# Reading mutations in a minibinder against phage protein Gp37

The starting design is a 69-residue minibinder, two helices joined by a long loop, with all three parts resting against Gp37, a phage protein from Gammaproteobacteria. The structures and binding effects described here all come from computation, not from measurement.

Target sequence, possibly a single domain: MTTLADIQAAMVATIKDKLPKLKTCEVHEGRFDANELKRVAGRCPAVYIACLGVGQPINEGSTFAPLRWGAFVVTKDAPRSDRNSQALNLVQAVNVILAAQAWGLDETRSEPERVTSQNLFSTSTSAQGVSMWAVTWTQEFQLDSGLDWDSLNDFLSAAGDSTTTDGAAITTQQTLPGATS

Starting binder: SIEEEIDELISKALKFQMEILRNVDGDVDTSKLKVNLDGVTEMTFAELHAYFEEKLKKLEKKLEEEKAQ

Predicted starting complex, target first:
């Protein structure tokens, strides 16, 4: 079963393969605040991959959807390279990687489309002195490839059990009887 | 404190920019998109970025002045 999280991980793996000297390349939820910027500043140069949205599905024998993605490039000044130069080089590299990119996935149904790159944050503040850019694109993926309803239901039972275990102090948790059959 | 104001402004700026990136129709070029800030001023993404950068610089200056006292 290939999930949206697996698609996200394949993007990370592809970028790591092309840019092996990144200090950090990880999946991310794509939400940044001042505290998150402080956390990621210690891990630069970095690229974070996030799913930004799932568009309206199309049903033509299989289920496909346009997915919106973001690559967030975070850089910080280094002795021989300023953060803006690093960011522009990484943004350029990500744009090149995206050209006709299928991520090595059978689920990929289109090339990356509407690729745009935008600076989100480049002003030094008392916190960290980082630059952040976003490269965003839309790309169609098959959603129902390798979907296994039994595996999905087992996953839901495991998530419920983990939550119950973590709440050991008060164990009157309601079991989800419909989810485990 | 001024440091808390800076952090709040950074977080607000990033939240607003992320909402724009998430809510744009896949057919729309985000570099040309115009948005309403607080229902008063229509701005492009670049103008919004410049607006937040200018406000941050002012707060940083106030923070440096406070530390010099």
């Amino acid at each position: 079963m290939t999930t949206l999280a697996d698609i996200q991980a394949a993007m990370v793996a592809t970028i790591k393969d092309k840019l092996p000297k990144l200090k950090t390349c990880e999946v991310h939820e794509g939400r940044f605040d001042a505290n998150e910027l402080k956390r990621v500043a210690g891990r630069c140069p970095a690229v974070y991959i996030a799913c930004l949205g799932v568009g309206q599905p199309i049903n033509e024998g299989s289920t496909f959807a346009p997915l919106r993605w973001g690559a967030f490039v975070v850089t910080k000044d280094a002795p021989r390279s300023d953060r803006n130069s690093q960011a522009l080089n990484l943004v350029q590299a990500v744009n090149v990687i995206l050209a006709a990119q299928a991520w090595g996935l059978d689920e990929t149904r289109s090339e990356p489309e509407r690729v745009t790159s935008q600076n989100l944050f480049s002003t030094s503040t008392s916190a960290q002195g980082v630059s952040m850019w976003a490269v965003t694109w839309t790309q169609e993926f098959q959603l129902d490839s390798g979907l296994d309803w039994d595996s999905l239901n087992d996953f839901l039972s495991a998530a419920g059990d983990s939550t119950t275990t973590d709440g050991a102090a008060i164990t009157t948790q309601q079991t989800l009887p419909g989810a485990t059959s | 404190s001024i440091e808390e104001e800076i952090d709040e402004l950074i977080s607000k700026a990033l939240k607003f920019q992320m909402e724009i990136l998430r809510n744009v129709d896949g057919d729309v070029d985000t570099s040309k998109l115009k948005v309403n800030l607080d229902g008063v001023t229509e701005m492009t993404f670049a103008e919004l970025h410049a607006y937040f950068e200018e406000k941050l610089k002012k707060l940083e200056k106030k923070l440096e002045e406070e530390k010099a006292q």

On binder helix 1, I10, L14 and M18 cover a hydrophobic patch that includes target F32, L37, F72, L120 and F121, while binder D7 forms a salt bridge with target K38. The loop meets target R68, R114 and Q118. Helix 2 lays F45, H49, E53, L56 and E60 along the target stretch from Q118 to T125.

Each mutant is made from, and compared with, the best design so far, called the reference.

## 1. L14I, K57E

With L14I and K57E, the design is inferior by the score. On helix 1, I14 still touches target F32 and L37 but lets go of D33. On helix 2, E57 only grazes target S124 and T125, where lysine had no stable partner. Binder V24 gains contacts, but F45 comes off target L120. Either altered packing or the charge reversal could be responsible.

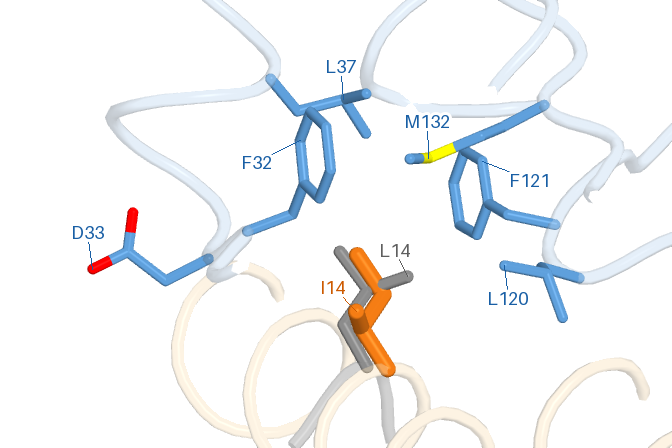
L14I near target F32, D33 and L37, with the old side chain gray, the new one orange and target residues blue. Dashes in these pictures mark polar contacts in a single prediction; a bond that most other predictions lack is treated as absent in the text.

## 2. S11V, E60D, L63Q

S11V, E60D and L63Q give a mutant far inferior by the score, with no reliable placement on the target. In the reference, binder S11 hydrogen-bonds to the backbone of target A34, E60 rests on target T125, and L63 has no regular partner. Valine's side chain cannot hydrogen-bond and aspartate has less reach than glutamate, so both helices may lose support.

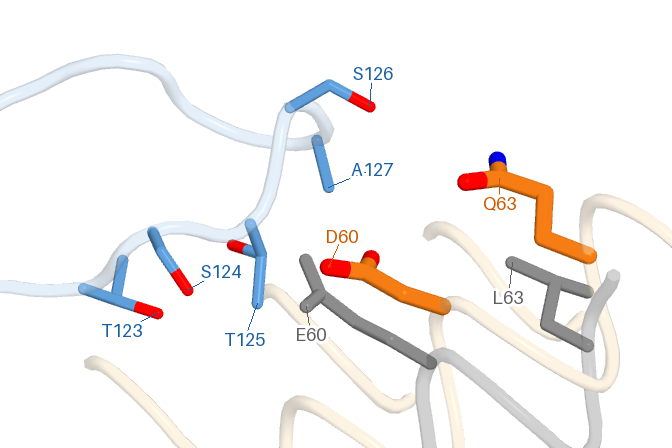
E60D and L63Q beside the target stretch from T123 to A127.

## 3. R22K, L63I

The pair R22K and L63I is inferior by the score. At the end of helix 1, R22 hydrogen-bonds to the backbone of target E29 and G30 and also meets L52 and R68. Lysine keeps the charge but only brushes target L52, so charge alone apparently does not reproduce those contacts. Binder F45 and H49 also lose target L120, while position 63 remains outside the interface.

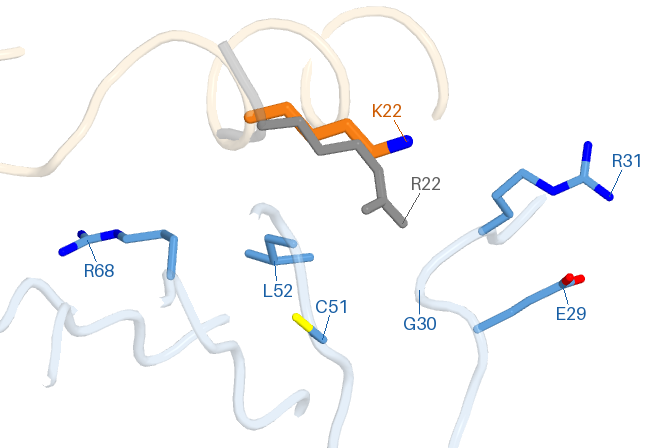
R22K with target E29, G30, R31, L52 and R68.

## 4. L21S, S31G, E53Y

Combining L21S, S31G and E53Y proves far inferior by the score, and the model finds no convincing complex. Binder L21 normally lies against target L120, with its backbone bonded to target R68, while binder E53 bonds to target T123. Serine removes hydrophobic bulk from helix 1, and glycine may loosen the loop, but the three effects cannot be separated.

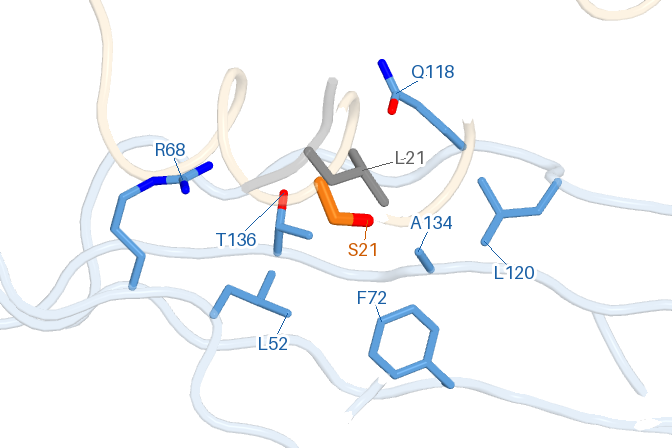
L21S overlaid on the reference pose, near target R68, F72 and L120.

## 5. L14Y, L21D

L14Y with L21D is far inferior by the score. No dependable pose emerges, so only the old contacts offer clues. These helix 1 leucines cover target F32, L37 and L120. Tyrosine may crowd that surface, and aspartate would probably pay a price for shedding water beside it.

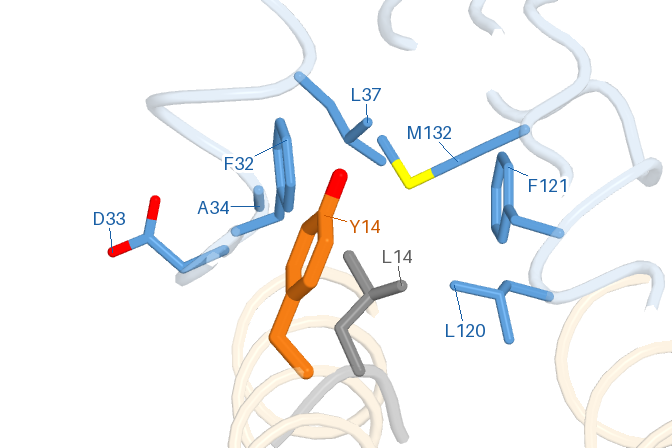
L14Y superimposed on the reference pose, among target F32, L37 and F121.

## 6. D7N, R22D, N23Q

The mutant carrying D7N, R22D and N23Q comes out far inferior by the score and cannot be placed with confidence. D7N removes the charge that pairs with target K38. R22D swaps a long hydrogen-bond donor for a short acid near target E29. Both seem likelier causes than the change to loop residue N23, which only skims target R68.

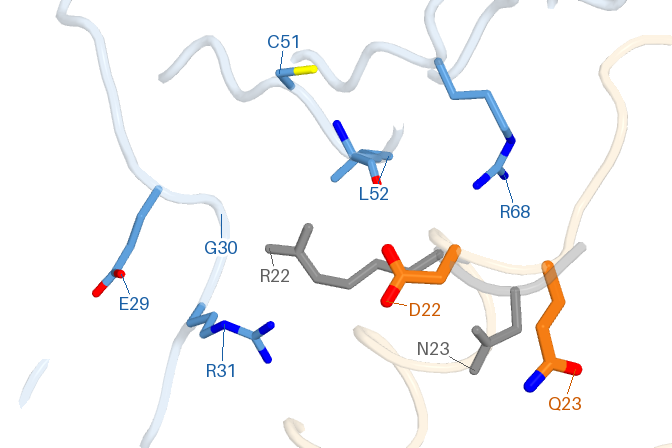
R22D and N23Q on the reference pose, with target E29, G30, R31 and R68.

## 7. S11E, E53Y

S11E plus E53Y is inferior by the score. Binder E11 keeps the bond to the backbone of target A34 but brings a negative charge close to target D33. Binder Y53 leans on target S122 and T123 without the former hydrogen bond, and H49 loses its bond to target N119. Repulsion and lost polar contacts plausibly outweigh the gains elsewhere.

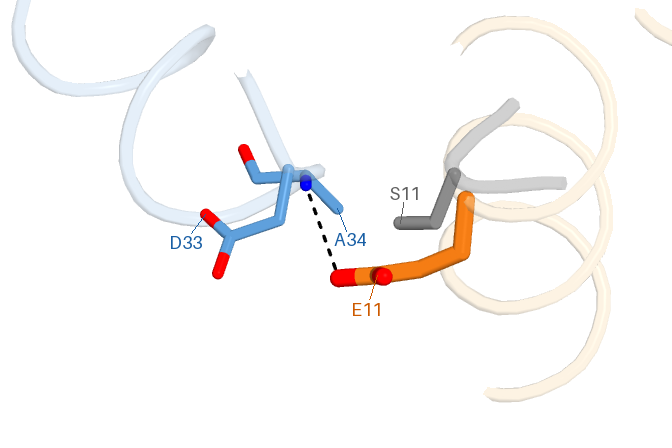
S11E next to target D33 and A34.

## 8. L14E, L21V, D29T

Together, L14E, L21V and D29T are far inferior by the score, leaving the binding mode uncertain. Glutamate puts a charge where binder L14 met target F32 and L37, and valine shortens the side chain that reached target L120. Loop residue D29 has no lasting target contact, so suspicion falls mainly on helix 1.

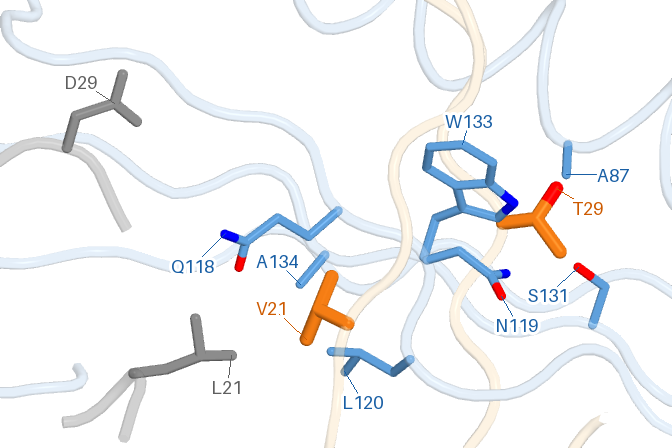
L21V and D29T laid over the reference pose, with target Q118, N119, L120 and A134.

## 9. L14I, E53V

Pairing L14I with E53V is inferior by the score, so the starting design remains the reference. Binder I14 touches target F32, L37 and F121. On helix 2, V53 gives up the bond to target T123 and scarcely reaches S122. Binder F45 loses target L120 in both mutants containing L14I, which hints that the branched side chain shifts nearby packing.

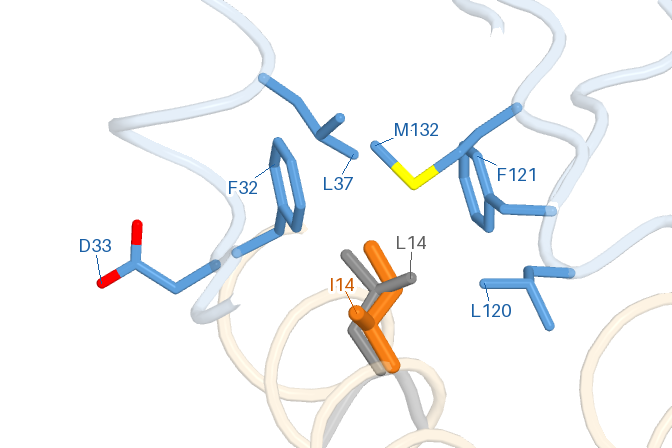
L14I among target F32, L37, L120 and F121.

## 10. S11N, A46S

S11N and A46S make the design superior by the score, and both enter the reference. Binder N11 retains the bond to the backbone of target A34 but no longer presses on D33. A neutral donor seems well suited beside that acid. S46, on helix 2, has no consistent target contact.

Elsewhere, binder I6 reaches target A127, L14 reaches target F121, and D25 forms a salt bridge with target R114, although L21 leaves target L120. Part of the benefit may therefore be indirect.

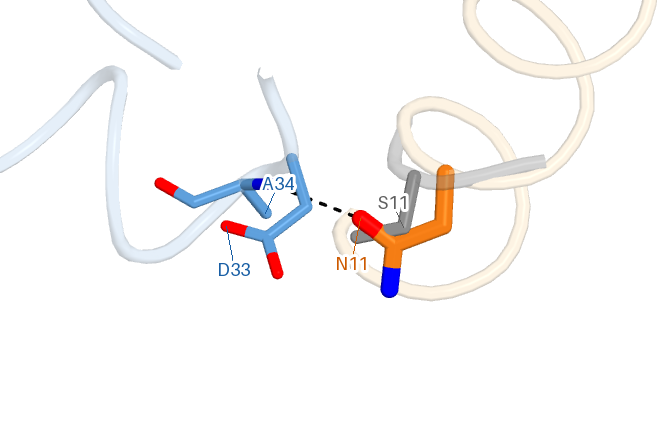
S11N beside target D33 and A34.

## 11. V24P, D27L, K57E

Adding V24P, D27L and K57E yields a mutant inferior by the score. In the loop, P24 trades a faint contact with target R68 for a backbone bond to T138, while L27 hardly meets target Q118. Binder E57 loses lysine's light touch on target T125. Binder L21 gains packing, but I6, D25 and V28 lose contacts. An exposed leucine or the charge reversal might explain the net cost.

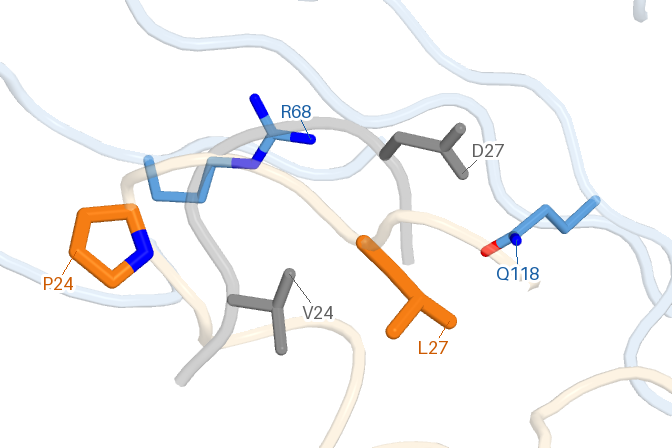
V24P and D27L near target R68 and Q118, with the old binder overlaid on the new pose.

## 12. Q17Y, V24P, V35I

The combination Q17Y, V24P and V35I is superior by the score and becomes the reference. On helix 1, Y17 gives up glutamine's bond to the backbone of target L120 and lies against both L120 and F121, a natural setting for an aromatic ring. Binder P24 settles on target G55 and R68 and bonds through its backbone to T138, possibly stiffening the loop. Binder I35 stays outside the interface, while A13 gains target F121.

V24P also appears in the inferior mutant 11, so its companions evidently matter.

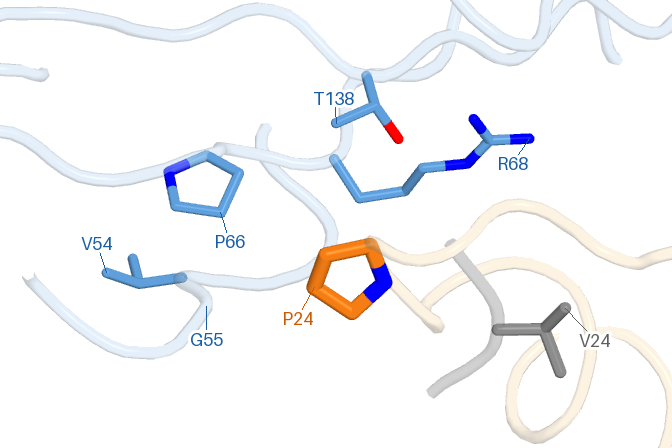
V24P with target G55, P66, R68 and T138, the old binder superimposed on the new pose.

## 13. L14A, N23D, G26S

L14A, N23D and G26S are jointly superior by the score, and all are carried forward. Binder A14 only brushes target F32 and F121, where leucine made full contact. In the loop, D23 lightly touches target R68, and S26 does the same with target R114. Binder E60 gains packing against target T125.

These contacts do not readily explain the gain. Alanine might leave room for binder Y17, a helical turn away, and aspartate might benefit from the nearby target arginine.

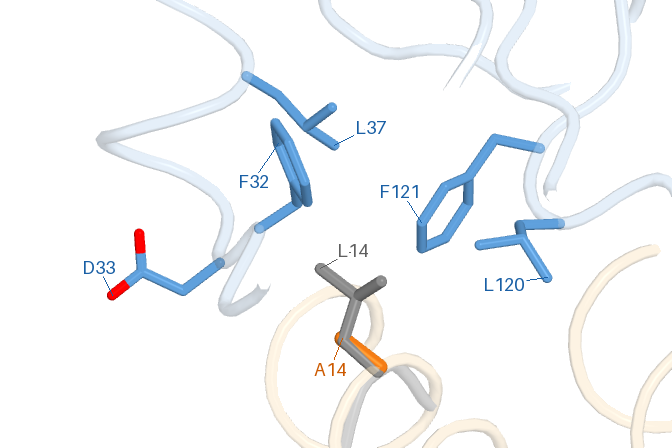
L14A facing target F32, D33, L37 and F121.

## 14. D25W, E53T, E60N

With D25W, E53T and E60N, the design is about level by the score, and the reference stands. Loop residue W25 rests on target P66 instead of grazing R114. Binder T53 exchanges bonds to target S122 for packing on T125, and N60 bonds to the backbone of target S124 instead of T125 and S126. The gains and losses may simply cancel.

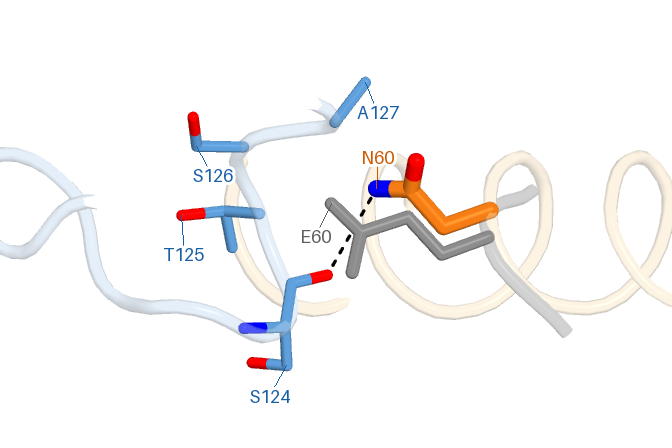
E60N along target S124, T125, S126 and A127.

## 15. I6A, N11Y, A14G

I6A, N11Y and A14G leave the design far inferior by the score, without a trustworthy pose. Binder I6 has no stable target contact in the reference and A14 has only light ones, but glycine tends to destabilize helices. Tyrosine may also be too large to replace binder N11 against the backbone of target A34.

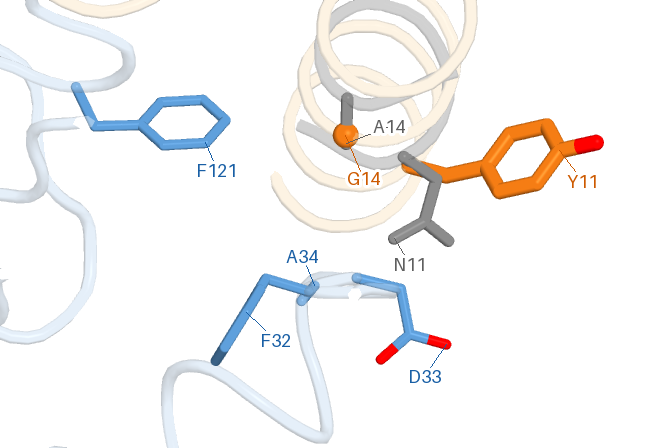
N11Y and A14G placed on the reference pose, near target F32, D33, A34 and F121.

## 16. N11S, Y17Q, D23N

N11S, Y17Q and D23N restore three starting residues, and the result is far inferior by the score. Binder S11 still bonds to target A34, Q17 touches target L120 and F121 and bonds to the latter's backbone, and N23 loses a marginal contact with target R68. Elsewhere, binder M18 and L21 gain packing, while links to target R68, T116 and the N119 backbone disappear.

The drop is larger than these changes suggest. One possibility is that glutamine cannot fill the hydrophobic patch once binder position 14 is alanine.

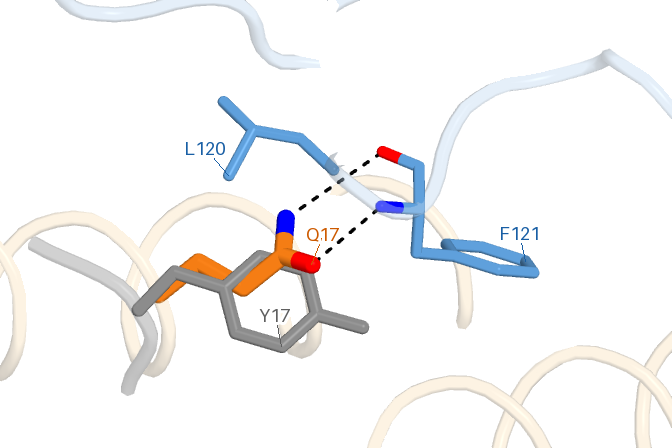
Y17Q against target L120 and F121.

## 17. Y17F, V28G

The mutant with Y17F and V28G is inferior by the score. Binder F17 keeps the ring contacts with target L120 and F121, and L21 gains packing, but G28 nearly loses valine's hold on target T116 and Q118. A looser loop is a reasonable explanation, although the missing tyrosine hydroxyl could also contribute.

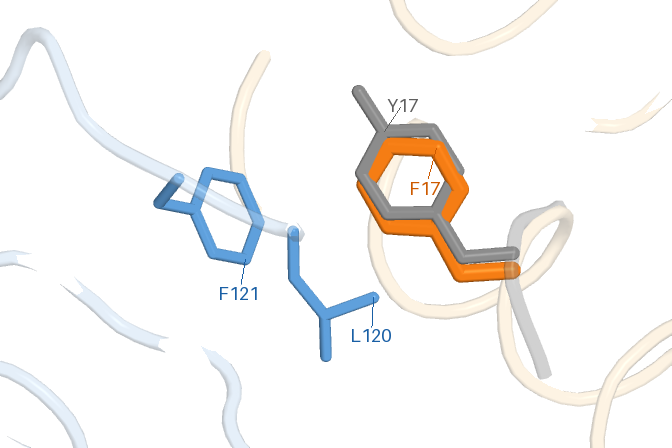
Y17F beside target L120 and F121.

## The resulting design

The best design is mutant 13, which carries S11N, L14A, Q17Y, N23D, V24P, G26S, V35I and A46S. It is far superior to the start by the score, and its interface is predicted with confidence.

Final binder: SIEEEIDELINKAAKFYMEILRDPDSDVDTSKLKINLDGVTEMTFSELHAYFEEKLKKLEKKLEEEKAQ

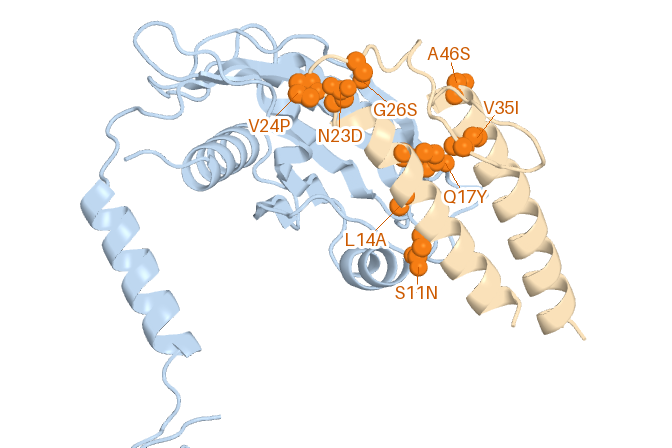
The whole final complex, with the target pale blue, the binder pale orange and side chains that differ from the start as orange spheres.

## What Gp37 wants from a binder

The predictions favor hydrophobic cover over target L120 and F121, supplied by binder I10, A13, Y17, F45 and L56, with an aromatic ring at 17 accompanied by a small alanine at 14. Binder M18 extends that cover to target F72, and R22 to target L52. At the edge, they favor an acid at binder position 7 for target K38 and a compact, neutral donor at 11 for the backbone of target A34.

In the loop, the favored arrangement has P24 against target P66, R68 and T138, and V28 against target T116 and Q118. On helix 2, polar H49, E53 and E60 bond along target N119 to S126, though one mutant with smaller polar residues at 53 and 60 holds level.

The predictions disfavor designs that replace binder L21 or R22, put an acid or a hydrophobic residue at 11, place tyrosine or glutamate at 14, reverse the charge at 57, or introduce glycine at 14 or 28. Every mutant combines several mutations, so these single-position preferences remain inferences.